# Binder replacements against a Vespidae MD-2-related protein

The target is an MD-2-related lipid-recognition domain-containing protein from Vespidae.

Target sequence: MLLLLGLCVLRLDLVQSDLQIIIDNIDVEVDEEYFGDCEAQACENDEMIAEFSLDCKLIKTLPIDGTMKAILLGMVNGEPTEPTGIDMEMSMCQLVNDTIIGGPLFNAMKVEPKCPLEPTALQVECYNPPMDNFPDFFPPGEYKFTFDLTHDDAHLFLFEVYLTLY

Starting binder sequence: GEEVTVEEVLEADRHNFEFIARFAGLSEETIEEFARRRAERVAHAENTGDLDAALVSLREDLELYKDIPFNVFFTLHEIEAVEAQQ

Every structure and binding outcome here is a prediction from a modelled interface, not a measurement.

## Binder helix 1

The first design changes binder Asn16, which rests against target Pro135, to Ser. This probably impairs predicted binding relative to the start. The variant cannot be placed reliably on the target, so no contacts explain the loss.

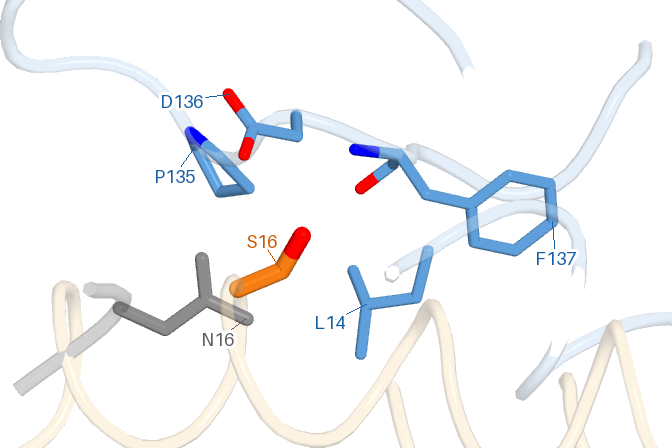
Asn16 to Ser, with the old side chain gray, the new one orange, and target Leu14, Pro135, Asp136 and Phe137 blue. Dashes in these pictures mark polar contacts in a single prediction; some don't hold up in repeat predictions, and the text doesn't count them.

Binder Phe19 lies against target Asn133, Phe134 and Pro135. Phe19 to Asn on the binder: predicted binding down versus the running best, still the start. No dependable pose emerges, but a small amide is plausibly a poor substitute for a ring on this largely nonpolar patch.

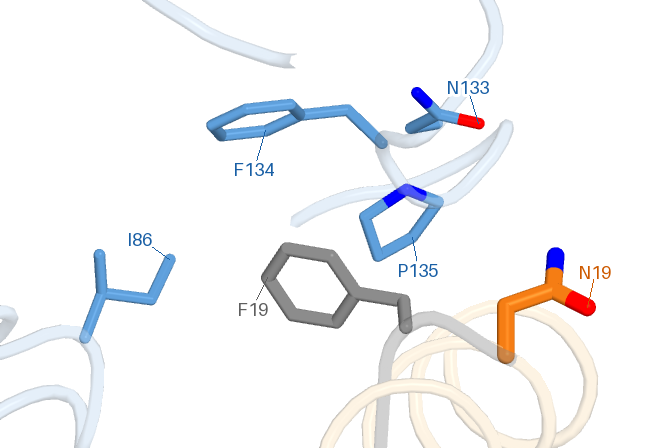
Phe19 to Asn, with target Ile86, Asn133, Phe134 and Pro135.

Binder Arg22 has no consistent target contact. The Arg22 to Lys variant loses predicted affinity. Its placement is uncertain and its charge unchanged, leaving the cause open.

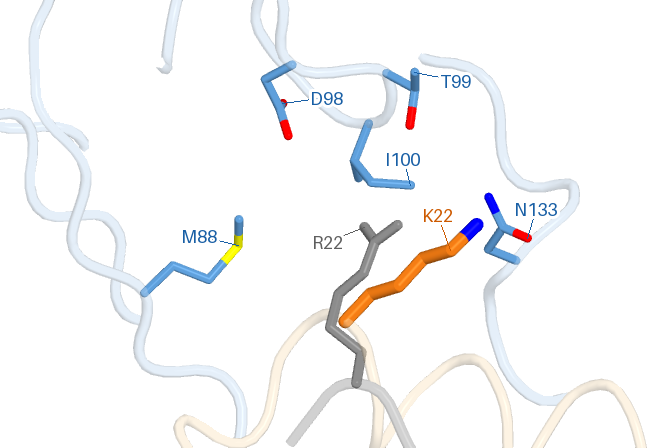
Arg22 to Lys, with target Met88, Asp98 and Ile100.

## The binder's N-terminal loop

Binder Val4 touches target Leu12. Predicted affinity for Val4 to Trp: compromised. The bulky indole may not fit where valine does, though there is no reliable complex to check this against.

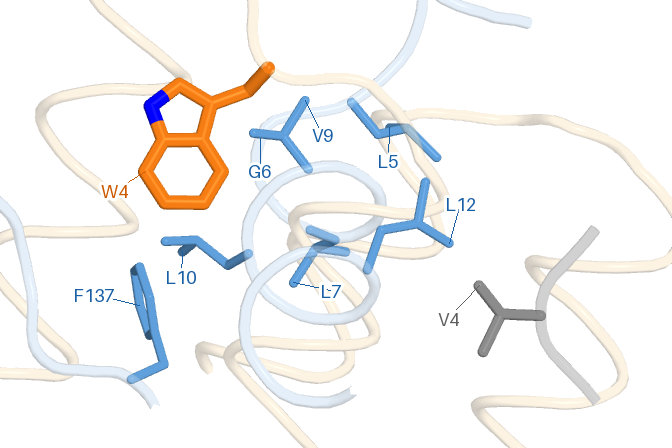
Val4 to Trp, with target Leu7, Leu10, Leu12 and Phe137.

Glu3 to Ser replaces a binder residue with no lasting target partner. Relative to the running best, predicted binding deteriorates. The pose is unresolved and the loss unexplained. The start remains the running best.

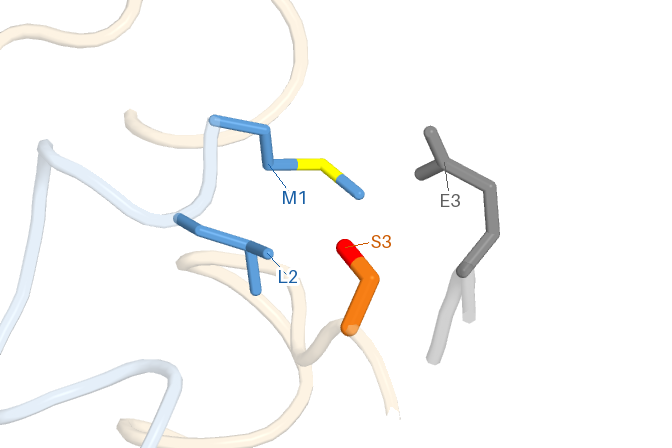
Glu3 to Ser, with target Met1 and Leu2.

## Around binder helix 4

Binder Phe74 meets target Phe137, Phe138 and Pro139. Phe74 to Ile probably improves binding, by a large predicted margin, and is carried forward.

Isoleucine touches the same residues, but the binder settles differently. Its Phe17 and Arg38 now reach target Phe137, and its Phe23 forms a backbone-to-backbone hydrogen bond with target Asp87. The smaller, branched side chain may preserve hydrophobic packing while letting the other helices seat better.

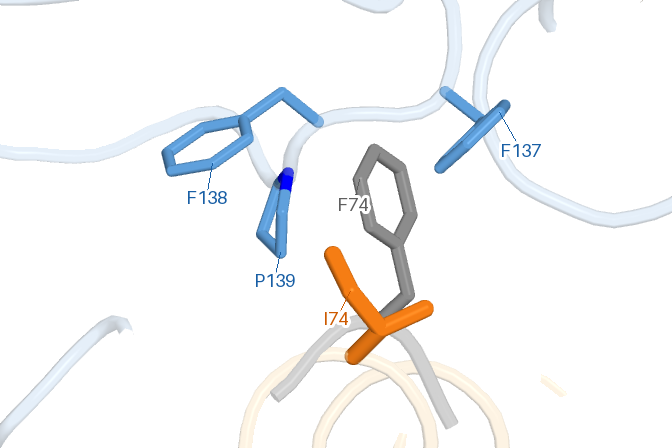
Phe74 to Ile, with target Phe137, Phe138 and Pro139.

Binder Pro69 only grazes target Thr84 and Gly85. Pro69 to Arg on the binder: predicted binding sharply down versus the running best. No trustworthy pose results. Proline's rigidity may shape this end of the helix, or arginine may crowd the target loop.

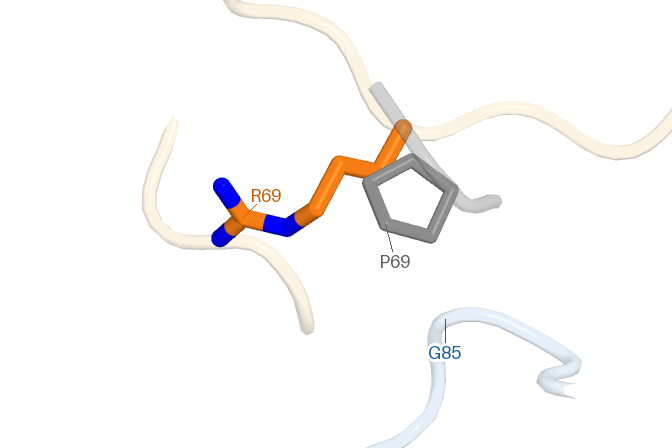
Pro69 to Arg, with target Gly85.

The next design combines Ala24 to Leu in helix 1 with Phe73 to Ser. Binder Ala24 brushes target Gly85, while Phe73 sits among target Glu82, Thr84, Phe138, Pro139 and Tyr143. This variant loses a great deal of predicted affinity and has no settled placement. Removing a well-surrounded ring is a plausible cause, but crowding by leucine could also contribute.

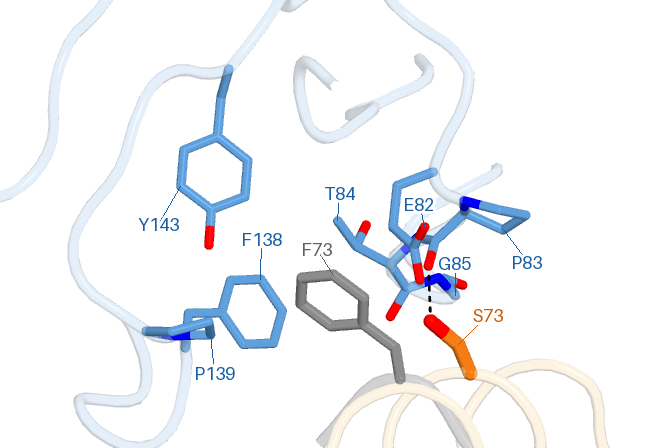
Phe73 to Ser, with target Glu82, Thr84, Phe138, Pro139 and Tyr143.

Binder Phe70 covers target Gly85. Predicted affinity for Phe70 to Lys: severely compromised. The new contacts cannot be assigned. Glycine leaves the target backbone accessible, and a flat ring likely covers it better than a flexible, charged chain.

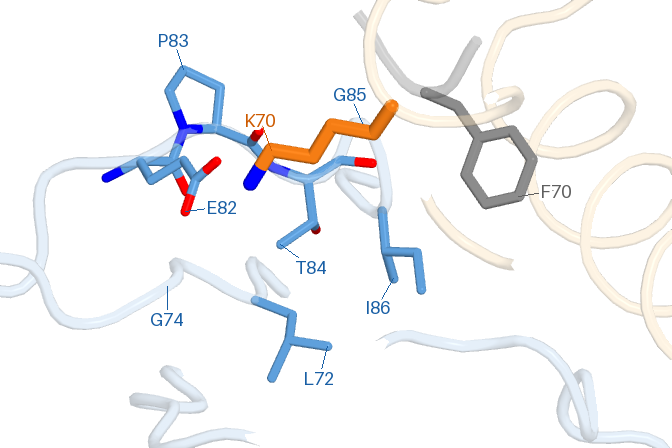
Phe70 to Lys, with target Thr84, Gly85 and Ile86.

## The contact helices and their periphery

In the running best, binder Arg22 in helix 1 now touches target Ile100. With Arg22 to Gln, predicted binding improves, and the replacement is carried forward alongside Ile74.

Glutamine keeps the Ile100 contact, and a change of pose brings binder His15 against target Asn133. A neutral side chain may suit this partly hydrophobic spot better than a positive one, consistent with lysine's failure to help earlier.

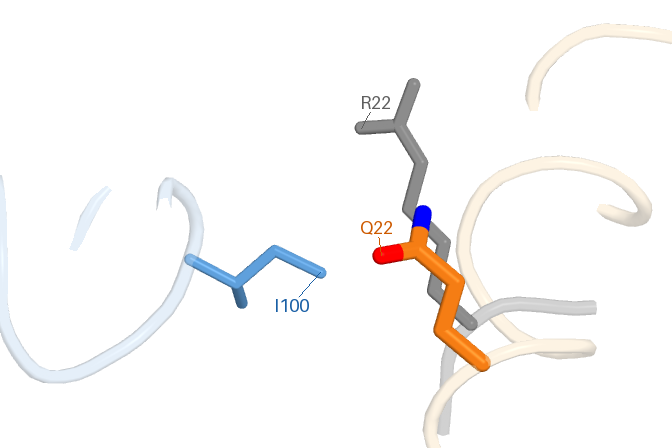
Arg22 to Gln, with target Ile100.

Binder Phe73 still nestles among target Glu82, Thr84, Phe138, Pro139 and Tyr143. Phe73 to Met probably impairs binding, and the predicted loss is large. The model finds no convincing arrangement. Since methionine is also nonpolar, the site seems to need the ring's shape and size, which serine lacks too.

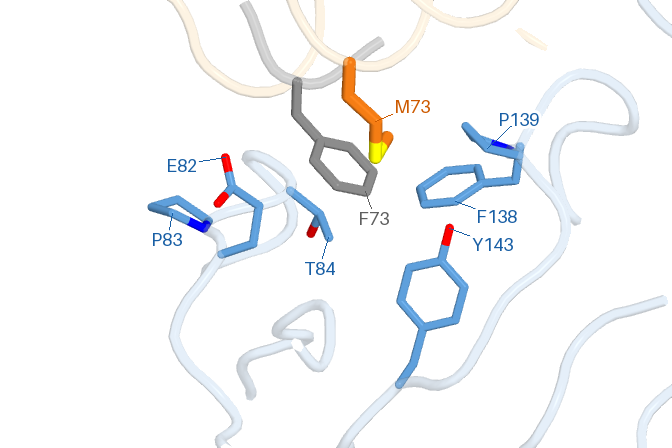
Phe73 to Met, with target Glu82, Thr84, Phe138, Pro139 and Tyr143.

Neither Glu2 nor Glu3 in the binder's loop holds a target contact. Glu2 to Asp with Glu3 to Asp: predicted binding about flat versus the running best, which stays unchanged. Binder Asp2 just reaches target Arg11, and Asp3 remains free. Shortening these peripheral side chains while keeping their charge apparently matters little.

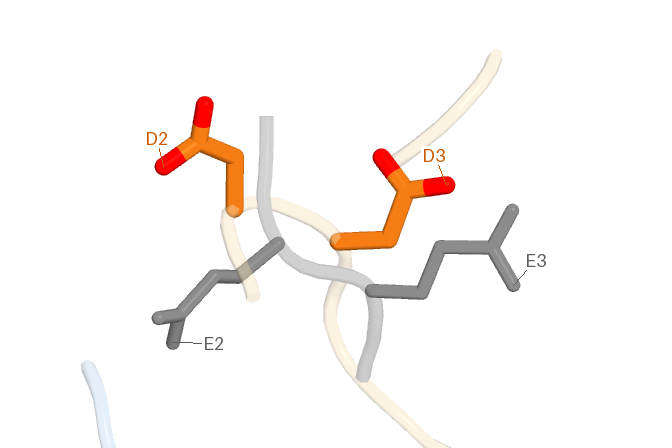
Glu2 to Asp and Glu3 to Asp, with no target residue near enough to draw.

Binder Glu78, in helix 4, has no regular target partner. The Glu78 to Leu variant loses much of its predicted affinity.

Leucine meets target Asp13 and Phe137, and the binder moves. Its Val9 and Val42 touch target Leu14 and Leu10, respectively, and its Arg38 hydrogen-bonds to the backbone of target Asp13. Meanwhile, binder Asn16 loses a hydrogen bond to the backbone of target Asn133. The added hydrophobic surface may draw the binder into a poorer orientation despite the new contacts.

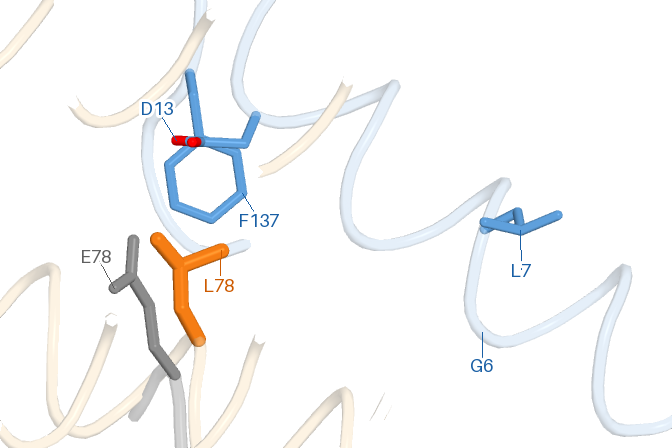
Glu78 to Leu, with target Gly6, Leu7, Asp13 and Phe137.

## The target-facing stretch of helix 1

This design pairs Asn16 to Ser with Glu18 to Pro. Binder Asn16 touches target Pro135 and hydrogen-bonds to the Asn133 backbone, whereas binder Glu18 has no stable contact. Predicted affinity for the pair: improved. Both are carried forward.

Ser16 keeps target Pro135 but gives up the hydrogen bond, and Pro18 skims target Ile100 and Asn133. In the adjusted pose, the backbone of binder His15 hydrogen-bonds to target Asn133, and binder Asp13 takes over from Phe17 against target Phe137. Binder Phe19 trades target Ile100 for Ile86, which binder Ile20 releases.

Proline often bends a helix and may reshape this one to suit the target loop. Ser16 alone lowers predicted binding in the starting design, but the background differs here, so neither replacement can take sole credit.

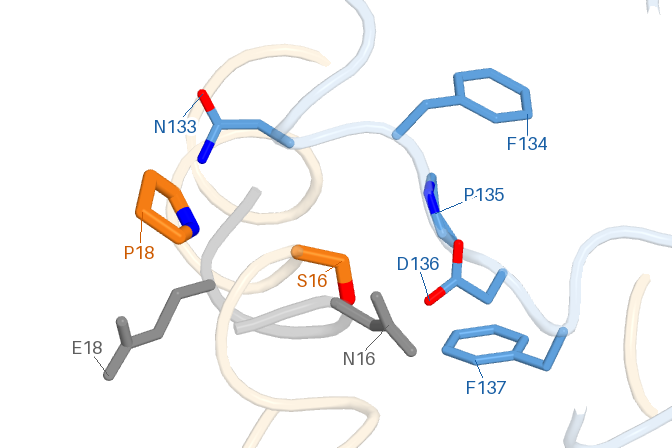
Asn16 to Ser and Glu18 to Pro, with target Asn133 through Phe137.

Binder Phe23 lies against target Ile86, Met88, Ile100 and Ile101, with its backbone hydrogen-bonded to that of target Asp87. For Phe23 to His, predicted binding deteriorates relative to the running best. The binder repositions, and histidine keeps all these partners except Ile86. A smaller, more polar ring likely fills this hydrophobic patch less well.

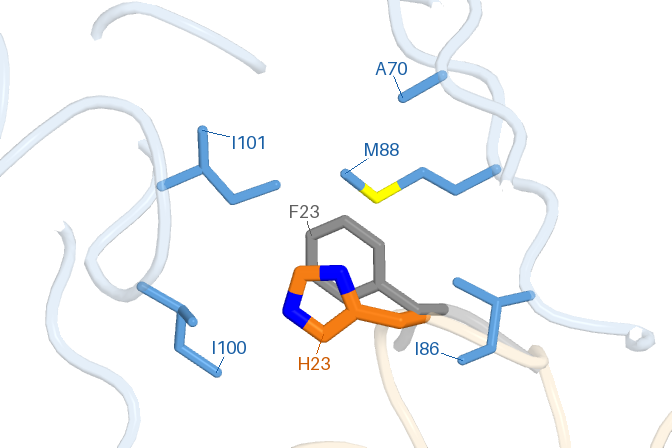
Phe23 to His, with target Ile86, Met88, Ile100 and Ile101.

Another design joins Gln22 to Arg with Phe23 to Arg. Binder Gln22 now touches target Met88 and hydrogen-bonds to target Asp98, while Phe23 occupies its hydrophobic patch. Together the replacements probably impair binding, with a steep predicted drop.

Arg22 holds no contact. Arg23 still reaches target Met88, Ile100 and Ile101 but loses Ile86 and the Asp87 backbone bond. As the pose changes, binder Phe17 returns to target Phe137 in place of binder Asp13, and binder Ile20 meets target Ile86 and Phe134. Binder Phe19 leaves target Ile86, and binder His15 loses its backbone bond to target Asn133. Charge in a nonpolar patch is a likely cost, although the two effects cannot be separated.

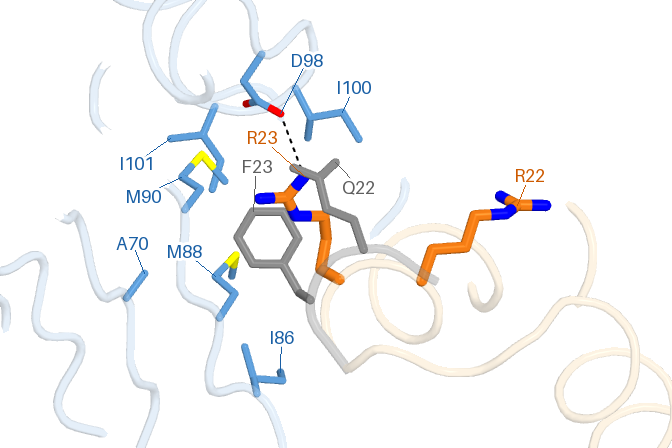
Gln22 to Arg and Phe23 to Arg, with target Ile86, Met88, Asp98, Ile100 and Ile101.

## The whole interface

The best design overall carries Asn16 to Ser, Glu18 to Pro, Arg22 to Gln and Phe74 to Ile. Its complex is confidently modelled, and it is predicted to bind far better than the start.

Final binder sequence: GEEVTVEEVLEADRHSFPFIAQFAGLSEETIEEFARRRAERVAHAENTGDLDAALVSLREDLELYKDIPFNVFITLHEIEAVEAQQ

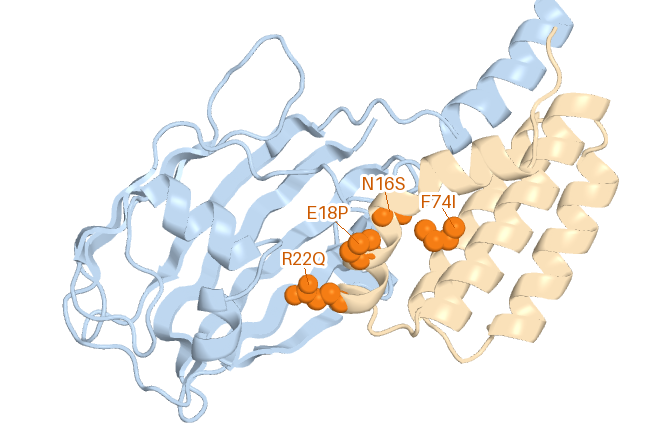
The final complex, with the target pale blue, the binder pale orange and the replaced side chains as orange spheres.

The predictions favor a binder that presents phenylalanines from helices 1 and 4. Binder Phe19 covers target Asn133 to Pro135, and Phe23 fills the patch formed by target Ile86, Met88, Ile100 and Ile101. Binder Phe70 lies over target Gly85, and Phe73 fits among target Thr84, Phe138, Pro139 and Tyr143.

Beside these rings, they favor a compact hydrophobic residue at binder position 74, neutral glutamine at 22, and Ser16 together with Pro18. Modelled hydrogen bonds complete the interface, linking binder Gln22 to target Asp98, binder His15 to the target loop from Asp132 to Asp136, and binder His77 to target Glu82, though neither histidine is tested by replacement.

The predictions disfavor polar or charged substitutes for the four rings, and even methionine at 73. They also argue for keeping binder Pro69 and Glu78, retaining an acidic residue at 3, and avoiding tryptophan at 4.